Mutations in a minibinder designed against a Bacteroidota DUF1569 domain-containing protein

The target, a DUF1569 domain-containing protein from Bacteroidota: MSDFLSPNLETFLGKLADLSSDTSPEWGSMNAQQMIEHLSNSMDLSIGELKVELSIPEEKVAGAVAYLHSEKPFPKGFKVNYAPENPSLRNKNLEAAIDELTIKWIAFQEYYANTPDASNLHPVYGELNEAAWLRVHSKHFTHHFLQFNL

The 91-residue starting binder: DDDDDDDDESDEGLTPEQKEMRRIYRLRRKNKRILRRLAAPIKRLKLQGNVSPSLLKILLERLASRMPSVAEDDRQDAEDRATGRGPRGRR

Computed backbone of the complex, before any changes:
């Protein structure tokens, strides 16, 4: 039994059909479009398009990875409170932002289809392969979809 | 594509109104670019058979629903240029 969304586009777009630009979050301060653009940033991160360094001591990475693979959800507020400090919007509206996320999800799938042995750095979890990135996206999308009652 | 013009021009010396018109213009161009960029991977998935019929329907419906927004942006850009309100109308 899994409390996390299956990490695929049909599942995500099905849930996002209920999201409107004025949907309020249950916690945190992001609006709906900021949340979608934040998810798009994580897609860029997963294919190495966003350069990052470890944000925790290297010796704590193994424990964080164990948490990632556990059935525990991401903690409310922890990642959101330390995420983007400048939440300027880069799309005309929510629908354009969802289209961008759609493009980036497809790019993620194609990247790992073409380079199945690739790994890319996550600032908390270290170098992750495709399977681990799918776990991240499953938990991350679930976290934010719950944040917006999706 | 000619619609992908990258506007690297500095905002230096622009009035707040000119900066806002450049911002609006950039967002309209991005809206069009996103729609075009969405179409290519959908076509690729369809040709390869790597997409379920239900997902393909969702993607095609999104693509179609976005067309009026781009057409409206194009009309607004033409109107702004005709009235001197375009991003390069005051040089």
């Amino acid at each position: 039994m899994s409390d996390f969304l299956s990490p695929n586009l049909e599942t995500f777009l099905g849930k996002l059909a209920d999201l409107s630009s004025d949907t309020s979050p249950e916690w945190g301060s992001m609006n709906a479009q900021q949340m979608i653009e934040h998810l798009s940033n994580s897609m860029d991160l997963s294919i190495g398009e966003l350069k990052v360094e470890l944000s925790i001591p290297e010796e704590k990475v193994a424990g964080a990875v164990a948490y990632l693979h556990s059935e525990k959800p991401f903690p409310k507020g922890f990642k959101v409170n330390y995420a983007p400090e400048n939440p300027s919007l880069r799309n005309k509206n929510l629908e354009a932002a969802i289209d961008e996320l759609t493009i980036k999800w497809i790019a993620f799938q194609e990247y790992y289809a073409n380079t199945p042995d690739a790994s890319n750095l996550h600032p908390v979890y270290g170098e992750l392969n495709e399977a681990a990135w799918l776990r991240v996206h499953s938990k991350h999308f679930t976290h934010h979809f719950l944040q917006f009652n999706l | 594509d000619d619609d992908d013009d990258d506007d690297d021009e500095s905002d230096e010396g622009l009035t707040p109104e000119q900066k806002e018109m450049r911002r609006i213009y950039r967002l309209r161009r991005k809206n069009k670019r996103i729609l075009r960029r969405l179409a290519a991977p959908i076509k690729r998935l369809k040709l390869q058979g790597n997409v379920s019929p239900s997902l393909l329907k969702i993607l095609l419906e999104r693509l179609a629903s976005r067309m009026p927004s781009v057409a409206e942006d194009d009309r607004q850009d033409a109107e702004d240029r005709a009235t001197g309100r375009g991003p390069r109308g005051r040089r």

The site comprised the target's helix from Glu95 to Glu110, the preceding loop around Lys92, and nearby helical residues Leu9, Glu10 and Leu13. The binder's second helix ran from that loop along the target's Ala96, Ile103 and Ile106. Its third helix lay against the target's Leu9 and Leu13 and formed salt bridges with Lys92, Glu95 and Asp99. All structures and effects on binding described here were computed, not measured.

The first candidate, Leu55His/Arg62Met, was predicted to be a far weaker binder than the starting design. The binder's Leu55 had rested against the target's Leu9 and Glu10, while Arg62 had formed salt bridges with the target's Glu95 and Asp99. The candidate could not be placed reliably on the target. Methionine cannot replace those bridges and histidine is more polar than leucine, so either mutation may have contributed. The starting sequence remained the working design.

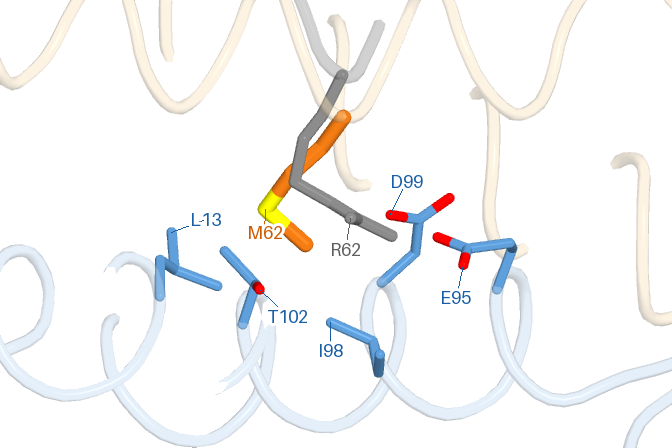
Arg62Met overlaid on the earlier pose near target Leu13, Glu95, Ile98, Asp99 and Thr102, with the old side chain gray, the new one orange and target residues blue. Throughout, dashed lines are the polar contacts of just the one model drawn; the description keeps to bonds found in a majority of the models.

Arg26Lys/Ser69Asp yielded a binder expected to grip the target more firmly than the working design. On the binder's third helix, Ser69 had only grazed the target's Lys92, whereas Asp69 formed a salt bridge with it and a hydrogen bond to the neighbouring Asn93. Binder position 26 made no lasting contact with either side chain. The new charge pair was a plausible explanation, although this candidate did not separate the mutations. Both were carried forward.

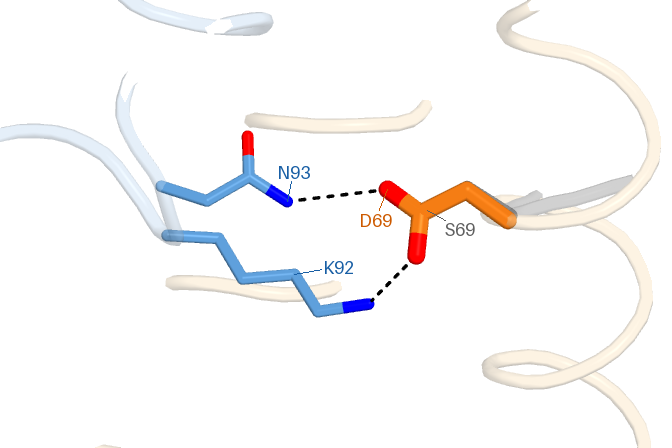
Ser69Asp with the target's Lys92 and Asn93.

For Leu47Lys, the prediction was no real difference in affinity. Neither leucine nor lysine at this position on the binder's second helix engaged the target consistently, which probably explained why the added charge was tolerated. The mutation was not kept.

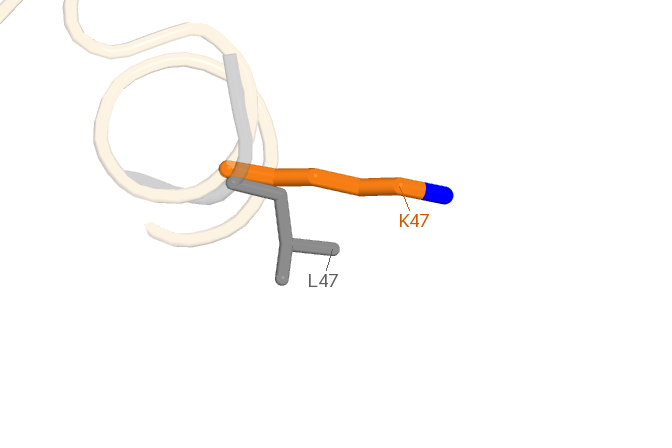
Leu47Lys, with no target residue close enough to be drawn.

As a variant of the working design, Asp69Ser/Arg88Val was modelled as an about equally effective binder. Restoring serine removed the bonds to the target's Lys92 and Asn93, while binder position 88, in a loop, had no stable partner before or after. That these bonds could be lost at no evident cost cast doubt on Asp69 as the sole source of the earlier gain. The working design retained Asp69 and Arg88.

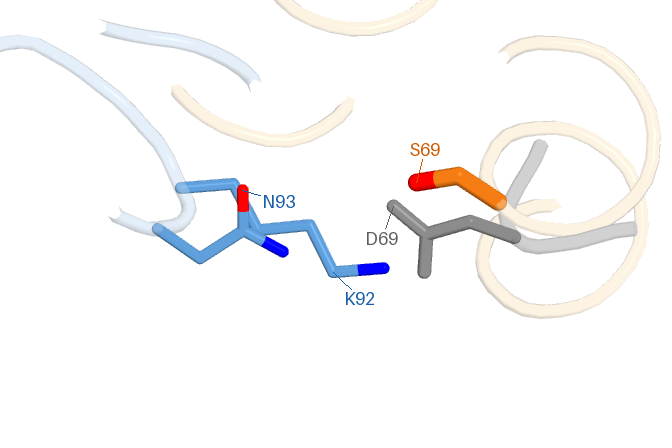
Asp69Ser with the target's Lys92 and Asn93.

Asn31Gly gave a binder predicted to hold the target less firmly than the working design. The binder's Asn31 had lain against the target's Lys92, and glycine left no side chain to do so. The hydrogen bond from binder Asp69 to target Asn93 also disappeared. Both the lost contacts and glycine's tendency to loosen a helix may have mattered, and Asn31 was retained.

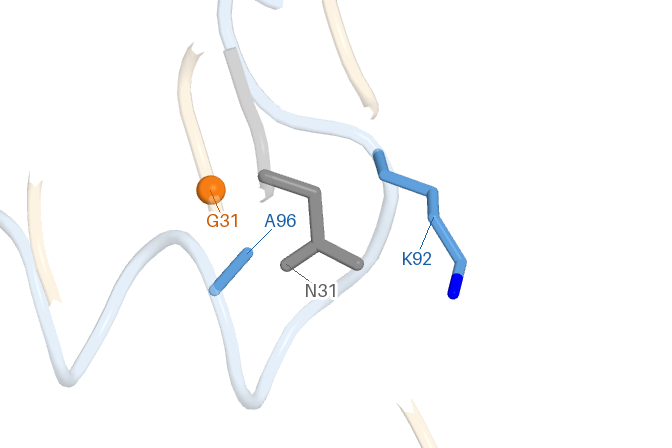
Asn31Gly with the target's Lys92 and Ala96.

The computed outcome for Leu45Met/Arg66Ala was a large loss in affinity. The binder's Leu45 had touched the target's Ile106, and Arg66 had stretched across the target's Glu95 and Ala96 while pairing with Asp99. No dependable bound arrangement emerged for the candidate. Removing a long, positive side chain from an acidic patch was the more drastic chemical change, but its effect could not be separated from that of the methionine. Neither mutation was kept.

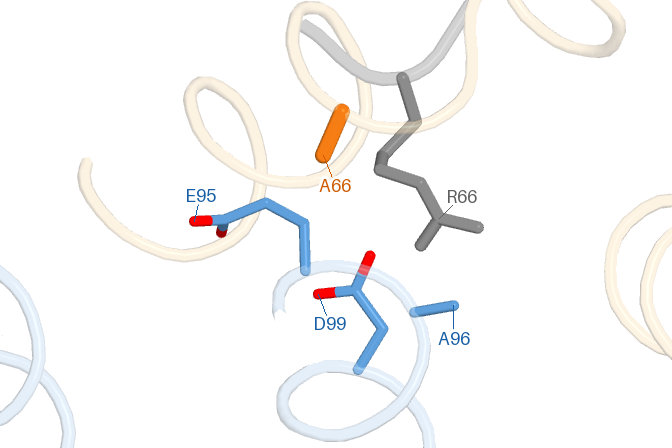
Arg66Ala overlaid on the earlier pose, with the target's Glu95, Ala96 and Asp99.

Leu27Arg was predicted to be a much weaker binder than the working design. The binder's Leu27 had nestled against Asn91 and Lys92 in the target's loop. Arginine instead hydrogen-bonded to the backbone of the target's Leu89, and the binder's Lys30 lost its bond to the backbone of target Arg90. The new bond apparently did not compensate for the lost packing, and another positive charge may have been unwelcome beside this basic loop. Leu27 stayed.

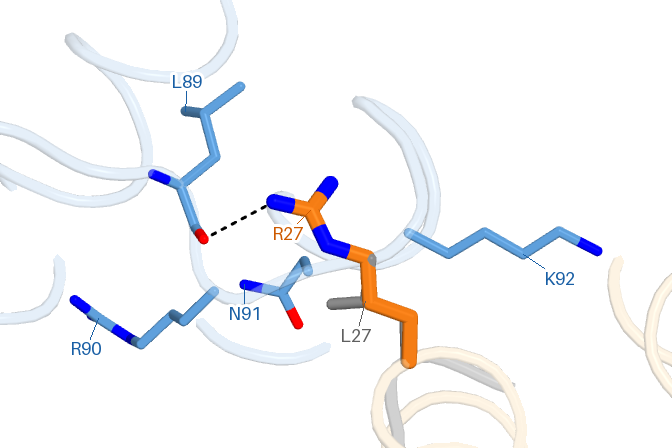
Leu27Arg with the target's Leu89, Arg90, Asn91 and Lys92.

Leu38Glu produced a binder whose modelled grip was far weaker than that of the working design. The binder's Leu38 had sat in the middle of the interface against the target's Asp99, Thr102 and Ile103, and with glutamate there the binding position became uncertain. Burying a negative charge between an aspartate and a hydrophobic side chain was the likely penalty. The mutation was discarded.

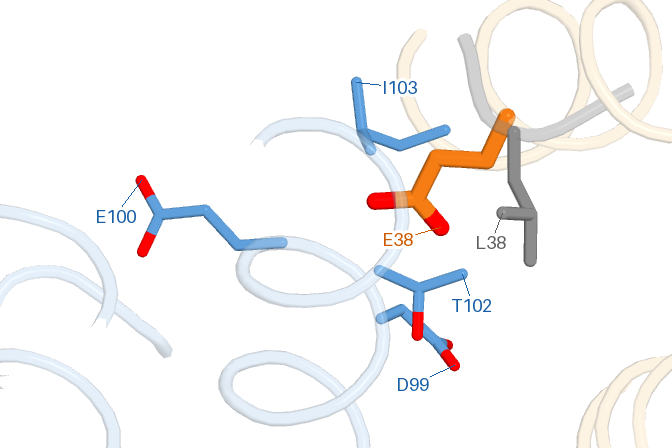
Leu38Glu with the target's Asp99, Glu100, Thr102 and Ile103.

For Arg62Phe, the calculation pointed to a large drop in affinity. The binder's Arg62 had bridged the target's Glu95 and Asp99, hydrogen-bonded to the Glu95 backbone and leaned on Ile98. Phenylalanine offered bulk without charge or side-chain hydrogen bonding, and no reliable complex was obtained. This single mutation suggested that the acidic patch needed a positive partner, consistent with the earlier candidate containing Arg62Met. Arg62 was retained.

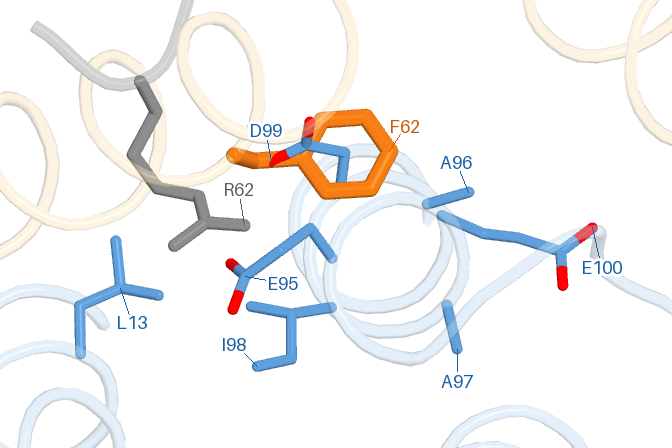
Arg62Phe overlaid on the earlier pose, with target residues including Leu13, Glu95, Ile98 and Asp99.

Relative to the working design, Leu27Ser was expected to be a weaker binder. Where leucine had covered the target's Asn91 and Lys92, the small serine only brushed Lys92, and the salt bridge between binder Lys30 and target Glu100 was lost. Together with the arginine result, this suggested that position 27 needed nonpolar bulk. The serine was not kept.

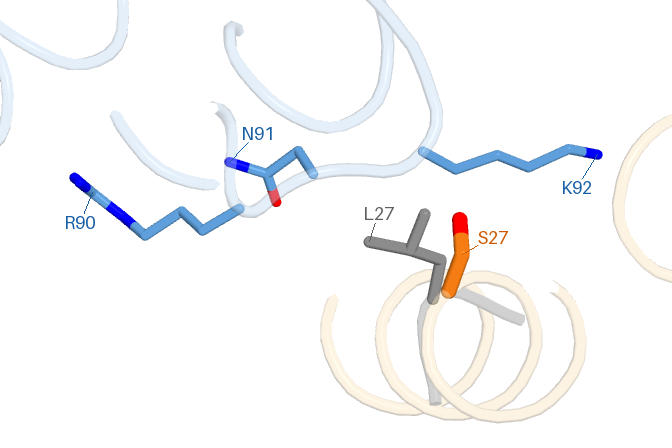
Leu27Ser with the target's Arg90, Asn91 and Lys92.

Ile34Ser yielded a binder with a looser predicted hold than the working design. The binder's Ile34 had fitted against the target's Ala96 and Asp99, whereas serine made only glancing contact with Ala96 and Ile103. The binder's Leu27 also came away from the target's loop, and Lys30 lost its backbone hydrogen bond there. Ile34 thus appeared to help seat this stretch of the second helix, and it was retained.

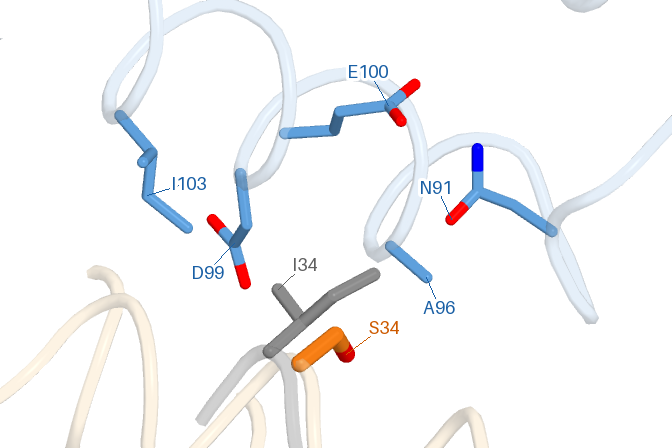
Ile34Ser with the target's Asn91, Ala96, Asp99, Glu100 and Ile103.

Leu27Ile made no appreciable difference to computed affinity. Isoleucine still rested on the target's Lys92, though no longer on Asn91. Unlike arginine or serine, it preserved the size and hydrophobic character of leucine, which seemed to matter more than the exact shape. The working design was left unchanged.

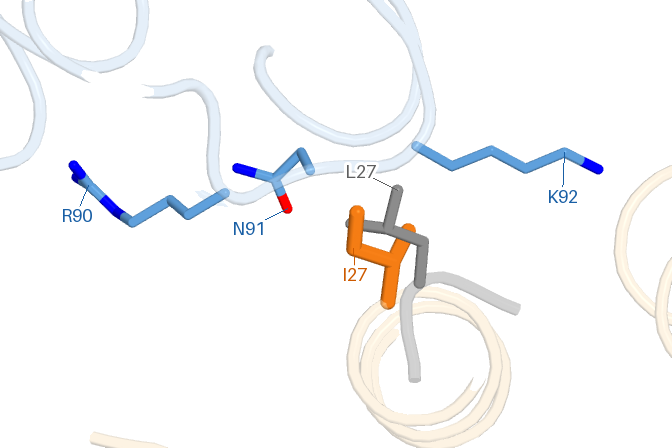
Leu27Ile with the target's Arg90, Asn91 and Lys92.

The Asp74Lys candidate was predicted to bind about as well as the working design. Although the binder's adjacent Asp73 paired with the target's Lys92, position 74 had no persistent target contact with either side chain. The charge reversal presumably fell outside the interface, and it was not carried forward.

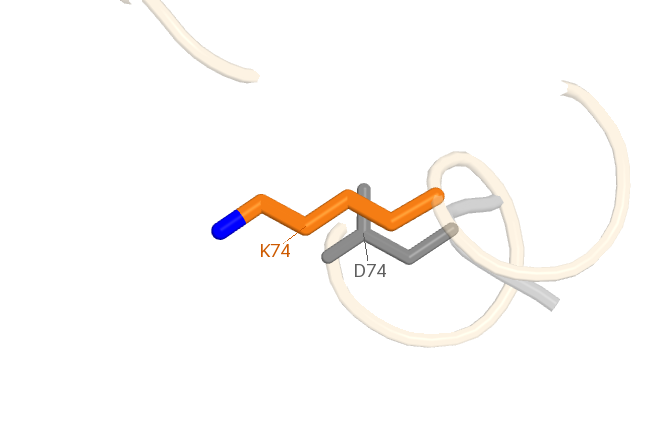
Asp74Lys, with no target residue close enough to be drawn.

Lys30Gln gave a binder modelled to grip the target more firmly than the working design. The binder's Lys30 had bonded to the target's Glu100 and Arg90 backbone, but had also placed its positive charge near that of Arg90. Glutamine hydrogen-bonded to the target's Asn91 and Glu100 and lay against Asn91. Further along the helix, the binder's Ile34 and Arg37 gained contact with target Ile103. A neutral amide probably relieved the repulsion while still satisfying polar partners. The mutation joined the working design.

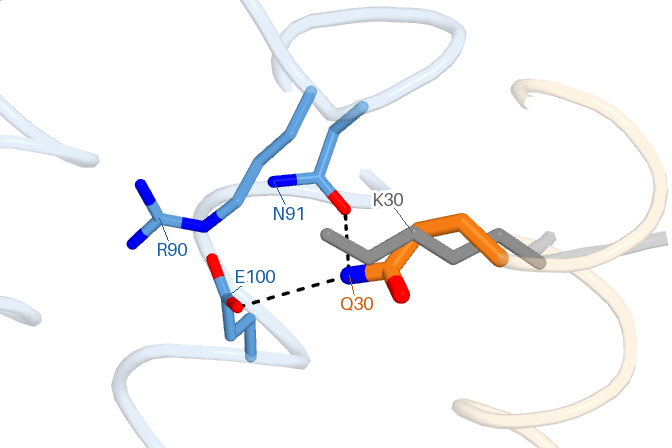
Lys30Gln with the target's Arg90, Asn91 and Glu100.

For Ile58Val/Asp73Glu, the prediction was a large loss in affinity against the updated working design. The binder's Ile58 had contacted the target's Leu13, and Asp73 had formed a salt bridge with the target's Lys92. Although both substitutions were conservative, the candidate had no well-defined position on the target. Valine may have left a gap, or the longer glutamate may have misplaced its charge, but the contacts did not explain so large an effect. Both were dropped.

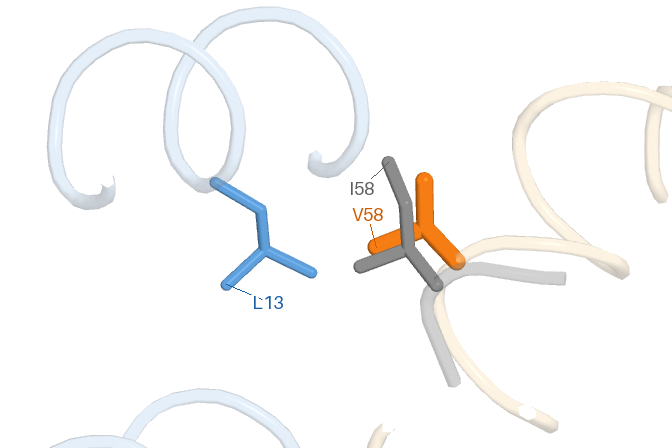
Ile58Val with the target's Leu13.

As a variant of the working design, Gln30Arg/Ile34Pro was computed to be a far weaker binder. Gln30 had bonded to the target's Asn91 and Glu100, and Ile34 had covered the target's Ala96, Asp99, Glu100 and Ile103. Neither replacement maintained contact, the binder shifted, and its Leu27 left the target's loop. Proline probably distorted the helix, and arginine restored a positive charge at position 30, but their shares of the loss were unresolved. Neither was kept.

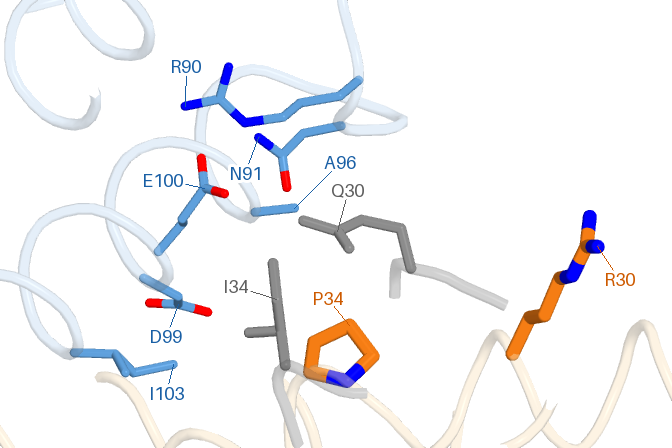
Gln30Arg/Ile34Pro with the target's Arg90, Asn91, Ala96, Asp99, Glu100 and Ile103.

Glu20Arg yielded a binder expected to hold the target much less firmly than the working design. Binder position 20 had no regular target contact before or after, yet the binder moved. Its Leu27 lost the target's loop, while Leu38 gained contact with target Ile106, and Leu45 with target Gln109 and Glu110. Direct contacts did not account for the shift, although reversing a charge on the arginine-rich second helix might have disturbed the binder's own structure. Glu20 was retained.

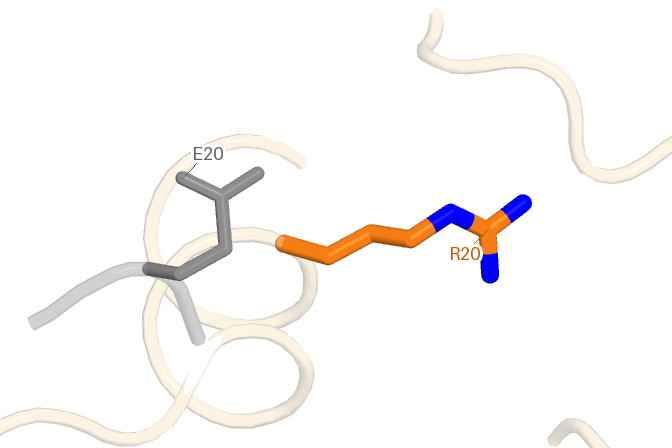
Glu20Arg, with the earlier binder overlaid on the new pose and no target residue close enough to be drawn.

The best design overall was Arg26Lys/Lys30Gln/Ser69Asp. It was predicted to bind far better than the starting design, and its interface was modelled with confidence.

Its sequence was: DDDDDDDDESDEGLTPEQKEMRRIYKLRRQNKRILRRLAAPIKRLKLQGNVSPSLLKILLERLASRMPDVAEDDRQDAEDRATGRGPRGRR

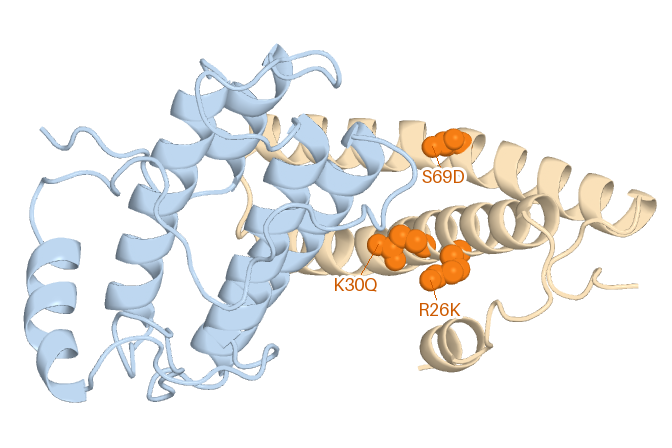
The whole final complex, with the target pale blue, the binder pale orange and the side chains that differ from the start as orange spheres.

Taken together, the predictions favored a second helix with bulky hydrophobic side chains facing the target: leucine or isoleucine at binder position 27 against the loop around target Lys92, and Ile34 and Leu38 against the target helix from Ala96 to Ile103. Between them, neutral Gln30 suited the mixed charges of target Arg90 and Glu100 better than lysine, and Asn31 was preferred to glycine. On the third helix, the predictions favored the positive Arg62 opposite target Glu95 and Asp99. Support for the binder's Arg66 at that patch, for hydrophobic Leu45, Leu55 and Ile58, and for acidic Asp69 and Asp73 near target Lys92 came only from paired mutations, and was mixed for Asp69.

The predictions disfavored serine at binder positions 27 and 34, a positive charge at 27, a negative charge at 38, nonpolar replacements for Arg62, and candidates with glycine or proline in the contacting stretch of the second helix. Away from the interface, lysine was tolerated at positions 47 and 74, but arginine at 20 was not, so a lack of target contact did not guarantee that a position was free to change.